# Mutations in an antibody Fv designed against S-adenosylmethionine decarboxylase proenzyme

The target was bacterial S-adenosylmethionine decarboxylase proenzyme: MRAFREWLSEDESGFPPSDGEEPSLGSHLLIELYGCEPRLLEQESSVGEAMREAAVKSEATVVATSFHEFQPYGVSGAVIIQESHYTIHTWPEHGYAAVDLFYCGGTVRVHRAVEVLQERFQPVRVKFLVVRRGLQSEVHR

The starting Fv, with its heavy and light chains each numbered sequentially, was: VH: QVQLVQSGAEVKKPGASVKVSCKASGYTFTTYYIHWVRQAPGQGLEWMGYISPRSGFTKYNEKFKGKATMTSDTSASTAYMELSSLRSDDTAVYYCARATFNSLFLLIYWGQGTTVTVSS VL: DIVMTQSPSTLSASVGDRVTITCKASQSIYNFLAWYQQKPGKAPKLLISDASTLQSGVPSRFSGSGSGTEFTLTISSLQPDDFATYFCQQIFSRRTTFGQGTKLEIK

All structures and binding outcomes here were computed predictions, and none was checked by experiment.

## Heavy Y50N

My read on heavy Y50N was a probable large loss in predicted affinity relative to the starting design. Heavy Tyr50, in CDR-H2, had formed a hydrogen bond with Gln122 in a target loop. The mutant could not be placed reliably on the target, so its contacts were unknown. Asparagine can also form hydrogen bonds, but it is much shorter and has no ring, which suggested that tyrosine's reach or bulk mattered. The start remained the running best.

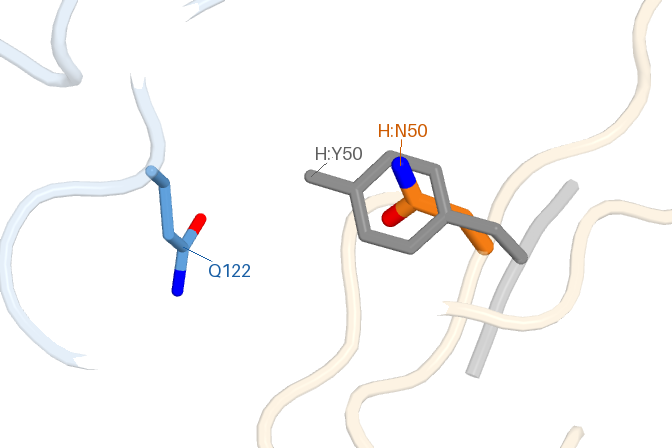
Heavy Y50N beside target Gln122, with the old side chain in gray, the new one in orange and the target in blue. Throughout, dashed lines are the polar contacts of just the one model drawn; the description keeps to bonds found in a majority of the models.

## Light F92E

In the computational screen, light F92E was predicted to weaken binding greatly. Light Phe92, in CDR-L3, had only grazed target Val124, and the mutant gave no dependable pose, so direct contacts did not explain the size of the loss. The ring may have supported the antibody's own loops, or a negative charge may have been costly in a partly buried spot. Phenylalanine was kept.

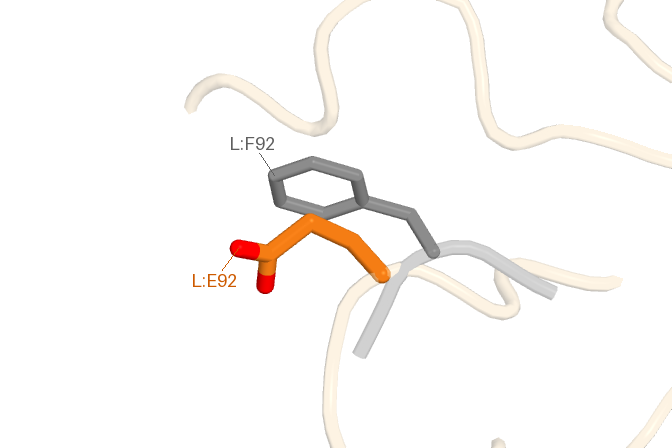
Light F92E, with no target residue near enough to be drawn.

## Heavy T31S + heavy L104V

Set against heavy T31S + heavy L104V, the running best was predicted to remain the better binder. Heavy Thr31, in CDR-H1, had hydrogen-bonded to Glu115 on a target helix. Heavy Leu104, in CDR-H3, had rested against target Val124 and paired with its backbone.

Each mutation removed just one carbon, yet the mutant had no trustworthy pose. Valine branches closer to the backbone than leucine and may have fitted poorly beside the target strand, but either mutation could have been responsible. Neither was carried forward.

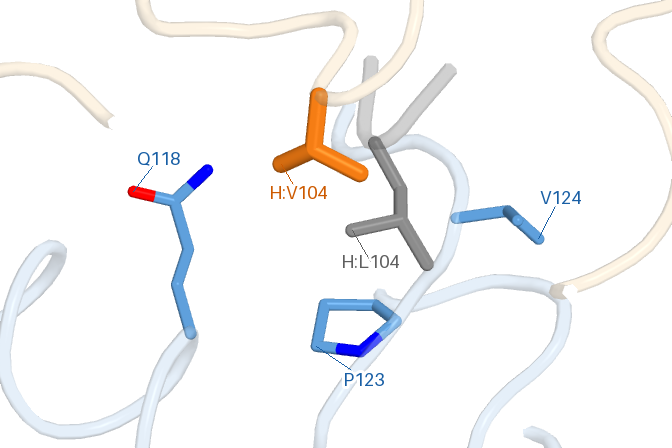
Heavy L104V with target Gln118, Pro123 and Val124.

## Heavy Y27R + light F32Q

For heavy Y27R + light F32Q, my read was probably no real difference in predicted affinity. Heavy Tyr27, in CDR-H1, had brushed target Glu12, whereas the new arginine lay against target Asp11 and formed a salt bridge with it. In CDR-L1, light Gln32 kept the phenylalanine's packing against target Arg125 and added a hydrogen bond.

Meanwhile, heavy Thr31 lost its bond to target Glu115, and heavy Tyr32 lost both bonding and packing with target Glu12. The gains and losses may have cancelled, which is why a new salt bridge should be judged along with the rest of the interface. The running best stayed unchanged.

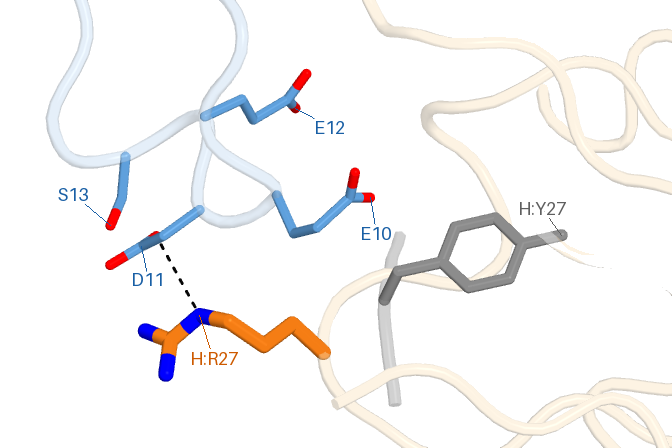
Heavy Y27R with target Glu10, Asp11, Glu12 and Ser13.

## Heavy T31Y

The screen predicted that heavy T31Y would weaken binding severely. The hydrogen bond from heavy Thr31 to target Glu115 had come from a short side chain, and tyrosine carries its hydroxyl at the far end of a rigid ring. No reliable pose emerged. Since the preceding mutant had lost that bond without an overall penalty, crowding against the target helix seemed the likelier cause. Threonine stayed.

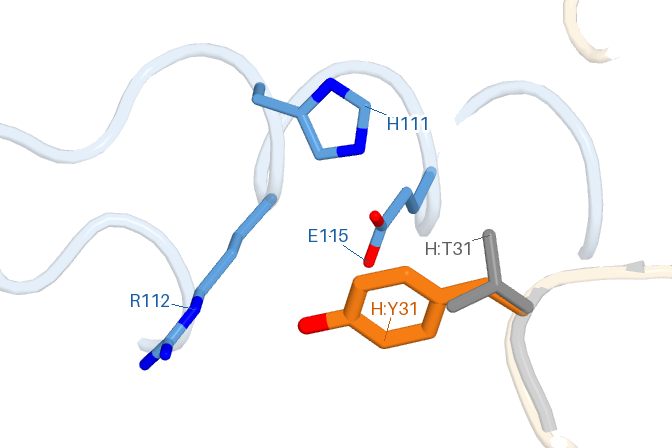
Heavy T31Y, overlaid on the earlier design's pose, with target His111, Arg112 and Glu115.

## Light F32Y

With light F32Y, the mutant was predicted to outperform the running best as a binder. Both rings lay against target Arg125, a suitable partner because aromatic faces interact well with arginine's flat, positive end. The added hydroxyl made no new hydrogen bond to the target in this model.

Elsewhere, heavy Arg98 gained a salt bridge with target Glu10, while light Asp50 lost one with target Arg125 and heavy Tyr32 lost contact with target Glu12. These exchanges did not clearly explain the gain, although a more polar ring may have suited the charged surroundings. This mutant became the running best.

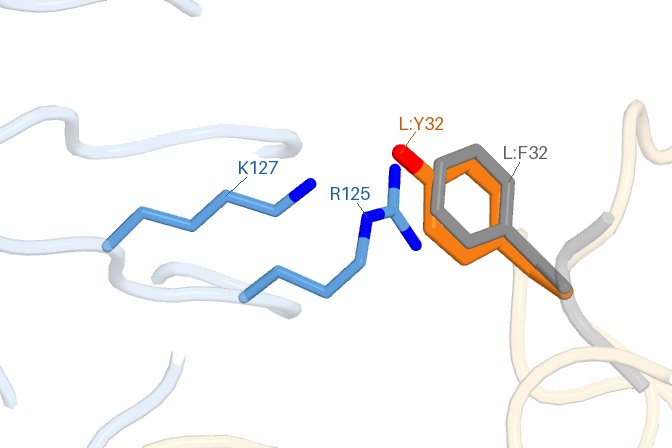
Light F32Y with target Arg125 and Lys127.

## Light R94A

I read light R94A as a probable steep drop in predicted affinity. In the running best, light Arg94 of CDR-L3 formed a salt bridge with target Glu37, hydrogen-bonded to the backbones of target Gly35 and Gln122, and leaned on target Glu37 and Val124. One side chain thus linked two stretches of the target far apart in sequence. Alanine has neither the charge nor the reach for this, which plausibly explained why the mutant found no convincing pose. It was dropped.

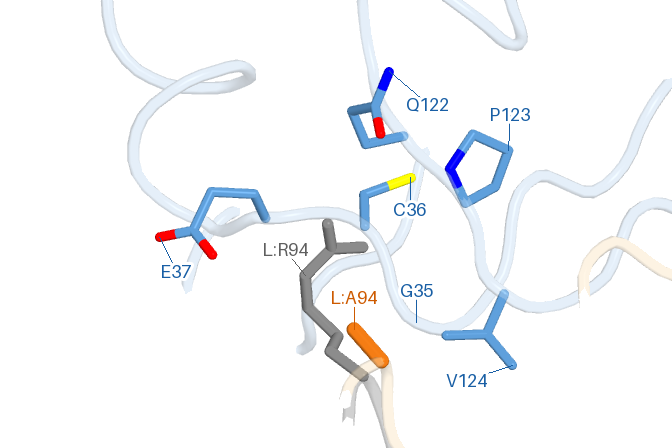
Light R94A, overlaid on the earlier design's pose, with target Gly35 to Glu37 and Gln122 to Val124.

## Light R94P

In the screen, light R94P was predicted to make binding far weaker. Proline could not supply the arginine's salt bridge to target Glu37 or donate hydrogen bonds to the target backbone, and again the pose was uncertain. Its ring might also have distorted CDR-L3, but the alanine result suggested that losing arginine was explanation enough. Light Arg94 was retained.

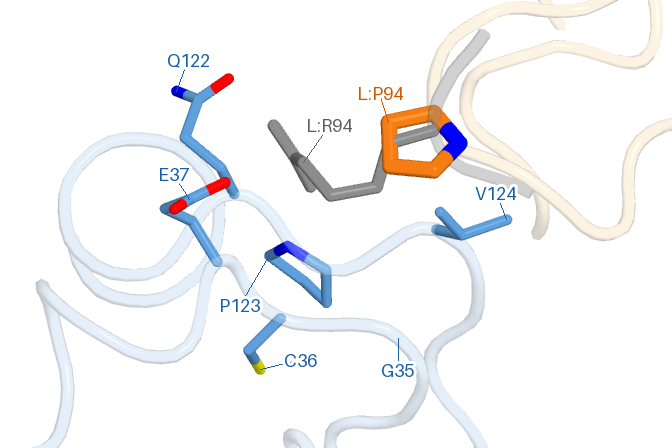
Light R94P, overlaid on the earlier design's pose, with target Gly35 to Glu37 and Gln122 to Val124.

## Light Y32G

Had light Y32G gone ahead, it would have given a weaker predicted binder than the running best. Light Tyr32 had packed against target Arg125, whereas glycine held no consistent contact with the target. The backbone hydrogen bond from light Ile91 to target Arg125 also disappeared. Phenylalanine, glutamine and tyrosine had all offered that arginine a surface to rest on, so the position appeared to need a side chain of some size. Tyrosine stayed.

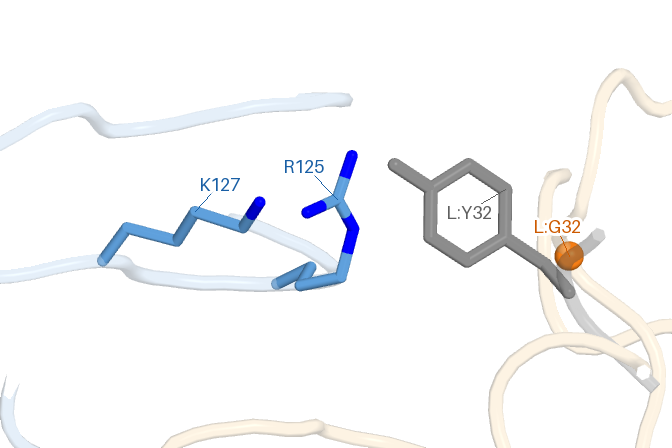
Light Y32G with target Arg125 and Lys127.

## Heavy N102T + heavy S103R

My read on heavy N102T + heavy S103R, both in CDR-H3, was a probable gain in predicted affinity. Heavy Asn102 had touched target Glu6, Trp7 and Val126. Threonine preserved the backbone pairing with target Val126 and packed against Val126 and Phe128, nonpolar neighbors that may have suited its methyl group. Heavy Ser103 had scarcely reached target Val124, while the new arginine lay along target Arg125 despite their like charges.

Heavy Leu104 also gained packing against target Gln118 and Pro123, and light Arg94 bonded to the backbone of target Cys36. In exchange, heavy Tyr33 lost hydrogen bonds to target Gln118 and Gln122, and heavy Arg98 lost its salt bridge. A closer fit of CDR-H3 was a plausible reason for the gain, but neither mutation could be credited alone. Both entered the running best.

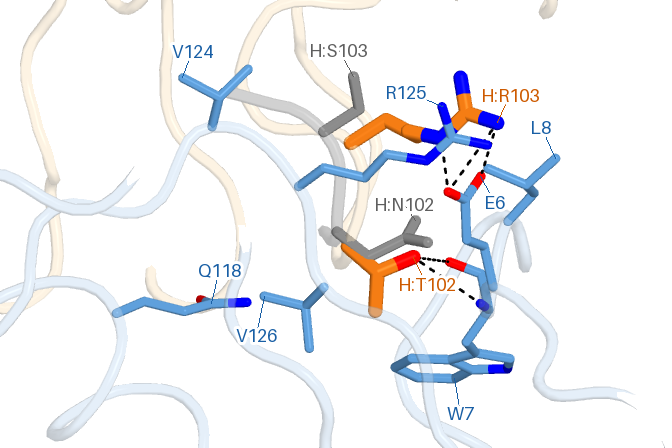
Heavy N102T + heavy S103R with target Glu6, Trp7, Leu8, Gln118, Val124, Arg125 and Val126.

## Heavy S55K

The screen predicted much weaker binding for heavy S55K. Heavy Ser55, in CDR-H2, had hydrogen-bonded to Glu119 on the target helix. Lysine offered a complementary charge, yet the mutant could not be positioned with confidence. Opposite charges help only when the geometry lets them meet, and lysine may have been too long for a site that serine already spanned. The mutation was left out.

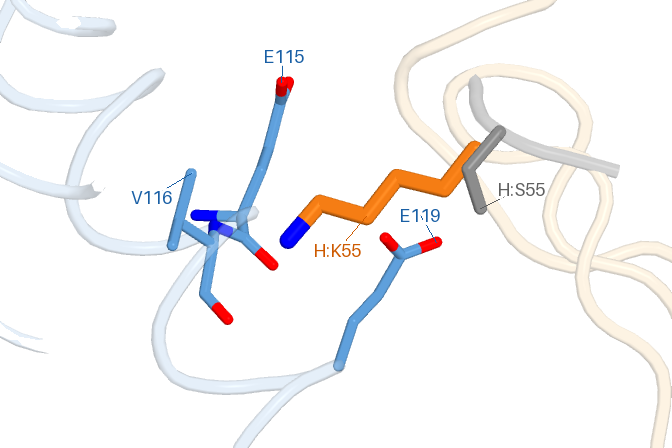
Heavy S55K, overlaid on the earlier design's pose, with target Glu115, Val116 and Glu119.

## Heavy A99G

With heavy A99G in place, the mutant was expected to bind better than the running best. Neither alanine nor glycine at this CDR-H3 position kept in contact with the target, so the effect was presumably indirect. Heavy Tyr33 gained packing against target Gln122 and a hydrogen bond to the backbone of target Pro123, and heavy Ser52 gained a bond to Gln122.

Lost were the bond from heavy Thr31 to target Glu115, a salt bridge from heavy Arg54 to target Glu119, and the packing of heavy Thr102 against target Phe128. Glycine's small size and backbone freedom may have let the loops settle more favorably around target Gln122. The mutation was carried forward.

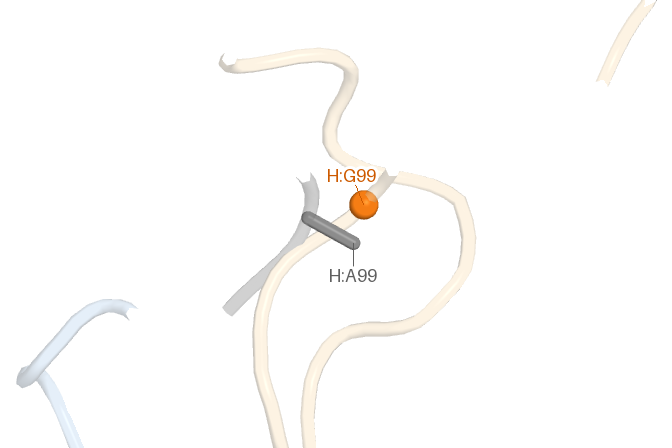
Heavy A99G, with no target residue near enough to be drawn.

## Heavy F57T + light I91M

I read heavy F57T + light I91M as a probable large loss in predicted affinity. Heavy Phe57, in CDR-H2, had covered target Glu37, Leu40 and Gln122, and the smaller threonine made no lasting contact. Light Ile91, in CDR-L3, had lightly touched target Val124 and Arg125, while methionine grazed only Val124.

Heavy Tyr33 and Ser52 lost their recently gained contacts. Heavy Leu104 picked up packing against target Val124, and heavy Arg103 against target Arg125, bringing like charges close. Removal of the aromatic ring seemed a plausible contributor, though the two mutations were not tested separately. Neither was kept.

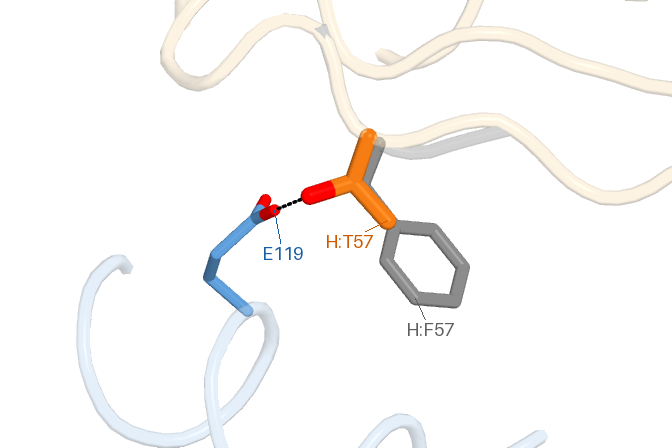
Heavy F57T, with the old binder overlaid on the new pose and target Glu119 drawn.

## Heavy S55T

In the screen, heavy S55T was predicted to leave binding about the same. Heavy Ser55 had bonded to target Glu119 through both side chain and backbone, whereas threonine only skimmed target Glu119 and Gln122. Heavy Ser52 lost its bond to target Glu119, as did heavy Tyr32 with target Glu12, but heavy Arg54 regained its salt bridge to Glu119, perhaps compensating. Taken with the lysine result, this suggested that a small, neutral side chain mattered more than the exact hydrogen bonds. Serine was retained.

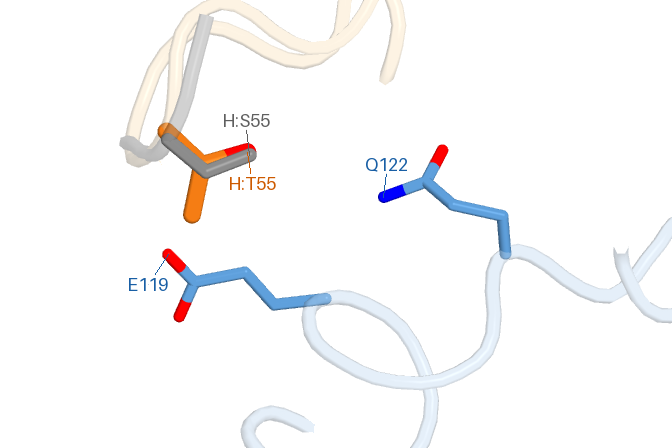
Heavy S55T with target Glu119 and Gln122.

## The best design and what the target favored

The best design carried light F32Y + heavy N102T + heavy S103R + heavy A99G, had a confidently modelled interface, and was predicted to bind far better than the start: VH: QVQLVQSGAEVKKPGASVKVSCKASGYTFTTYYIHWVRQAPGQGLEWMGYISPRSGFTKYNEKFKGKATMTSDTSASTAYMELSSLRSDDTAVYYCARGTFTRLFLLIYWGQGTTVTVSS VL: DIVMTQSPSTLSASVGDRVTITCKASQSIYNYLAWYQQKPGKAPKLLISDASTLQSGVPSRFSGSGSGTEFTLTISSLQPDDFATYFCQQIFSRRTTFGQGTKLEIK

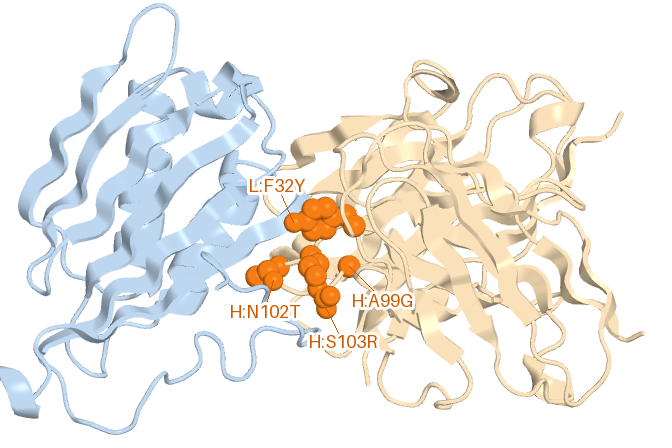
The whole final complex, with the target in pale blue, the binder in pale orange and the side chains that differ from the start as orange spheres.

The predictions favored a CDR-H3 that paired with the target strand through its backbone, heavy Thr102 with target Val126 and heavy Leu104 with target Val124. Heavy Phe101, never varied, supplied a ring among target Trp7, Phe15 and Val114. Glycine was preferred at heavy 99, as was the threonine and arginine pair at heavy 102 and 103, with the arginine finally bonding to the backbone of target Leu8.

Around target Gln122, the favored design had aromatic side chains at heavy 33, 50 and 57, and it met target Glu119 with small hydroxyl-bearing residues at heavy 52 and 55. On the light chain, the predictions favored arginine at 94 for target Glu37 and the nearby backbone. They also favored tyrosine at light 32, which in the final model lay against target Arg125 and hydrogen-bonded to target Lys127.

The predictions argued against a bulky ring at heavy 31, lysine at heavy 55, glutamate at light 92, and much shorter side chains at heavy 50, light 32 or light 94. Overall, they appeared to reward suitable size and reach more reliably than added charge.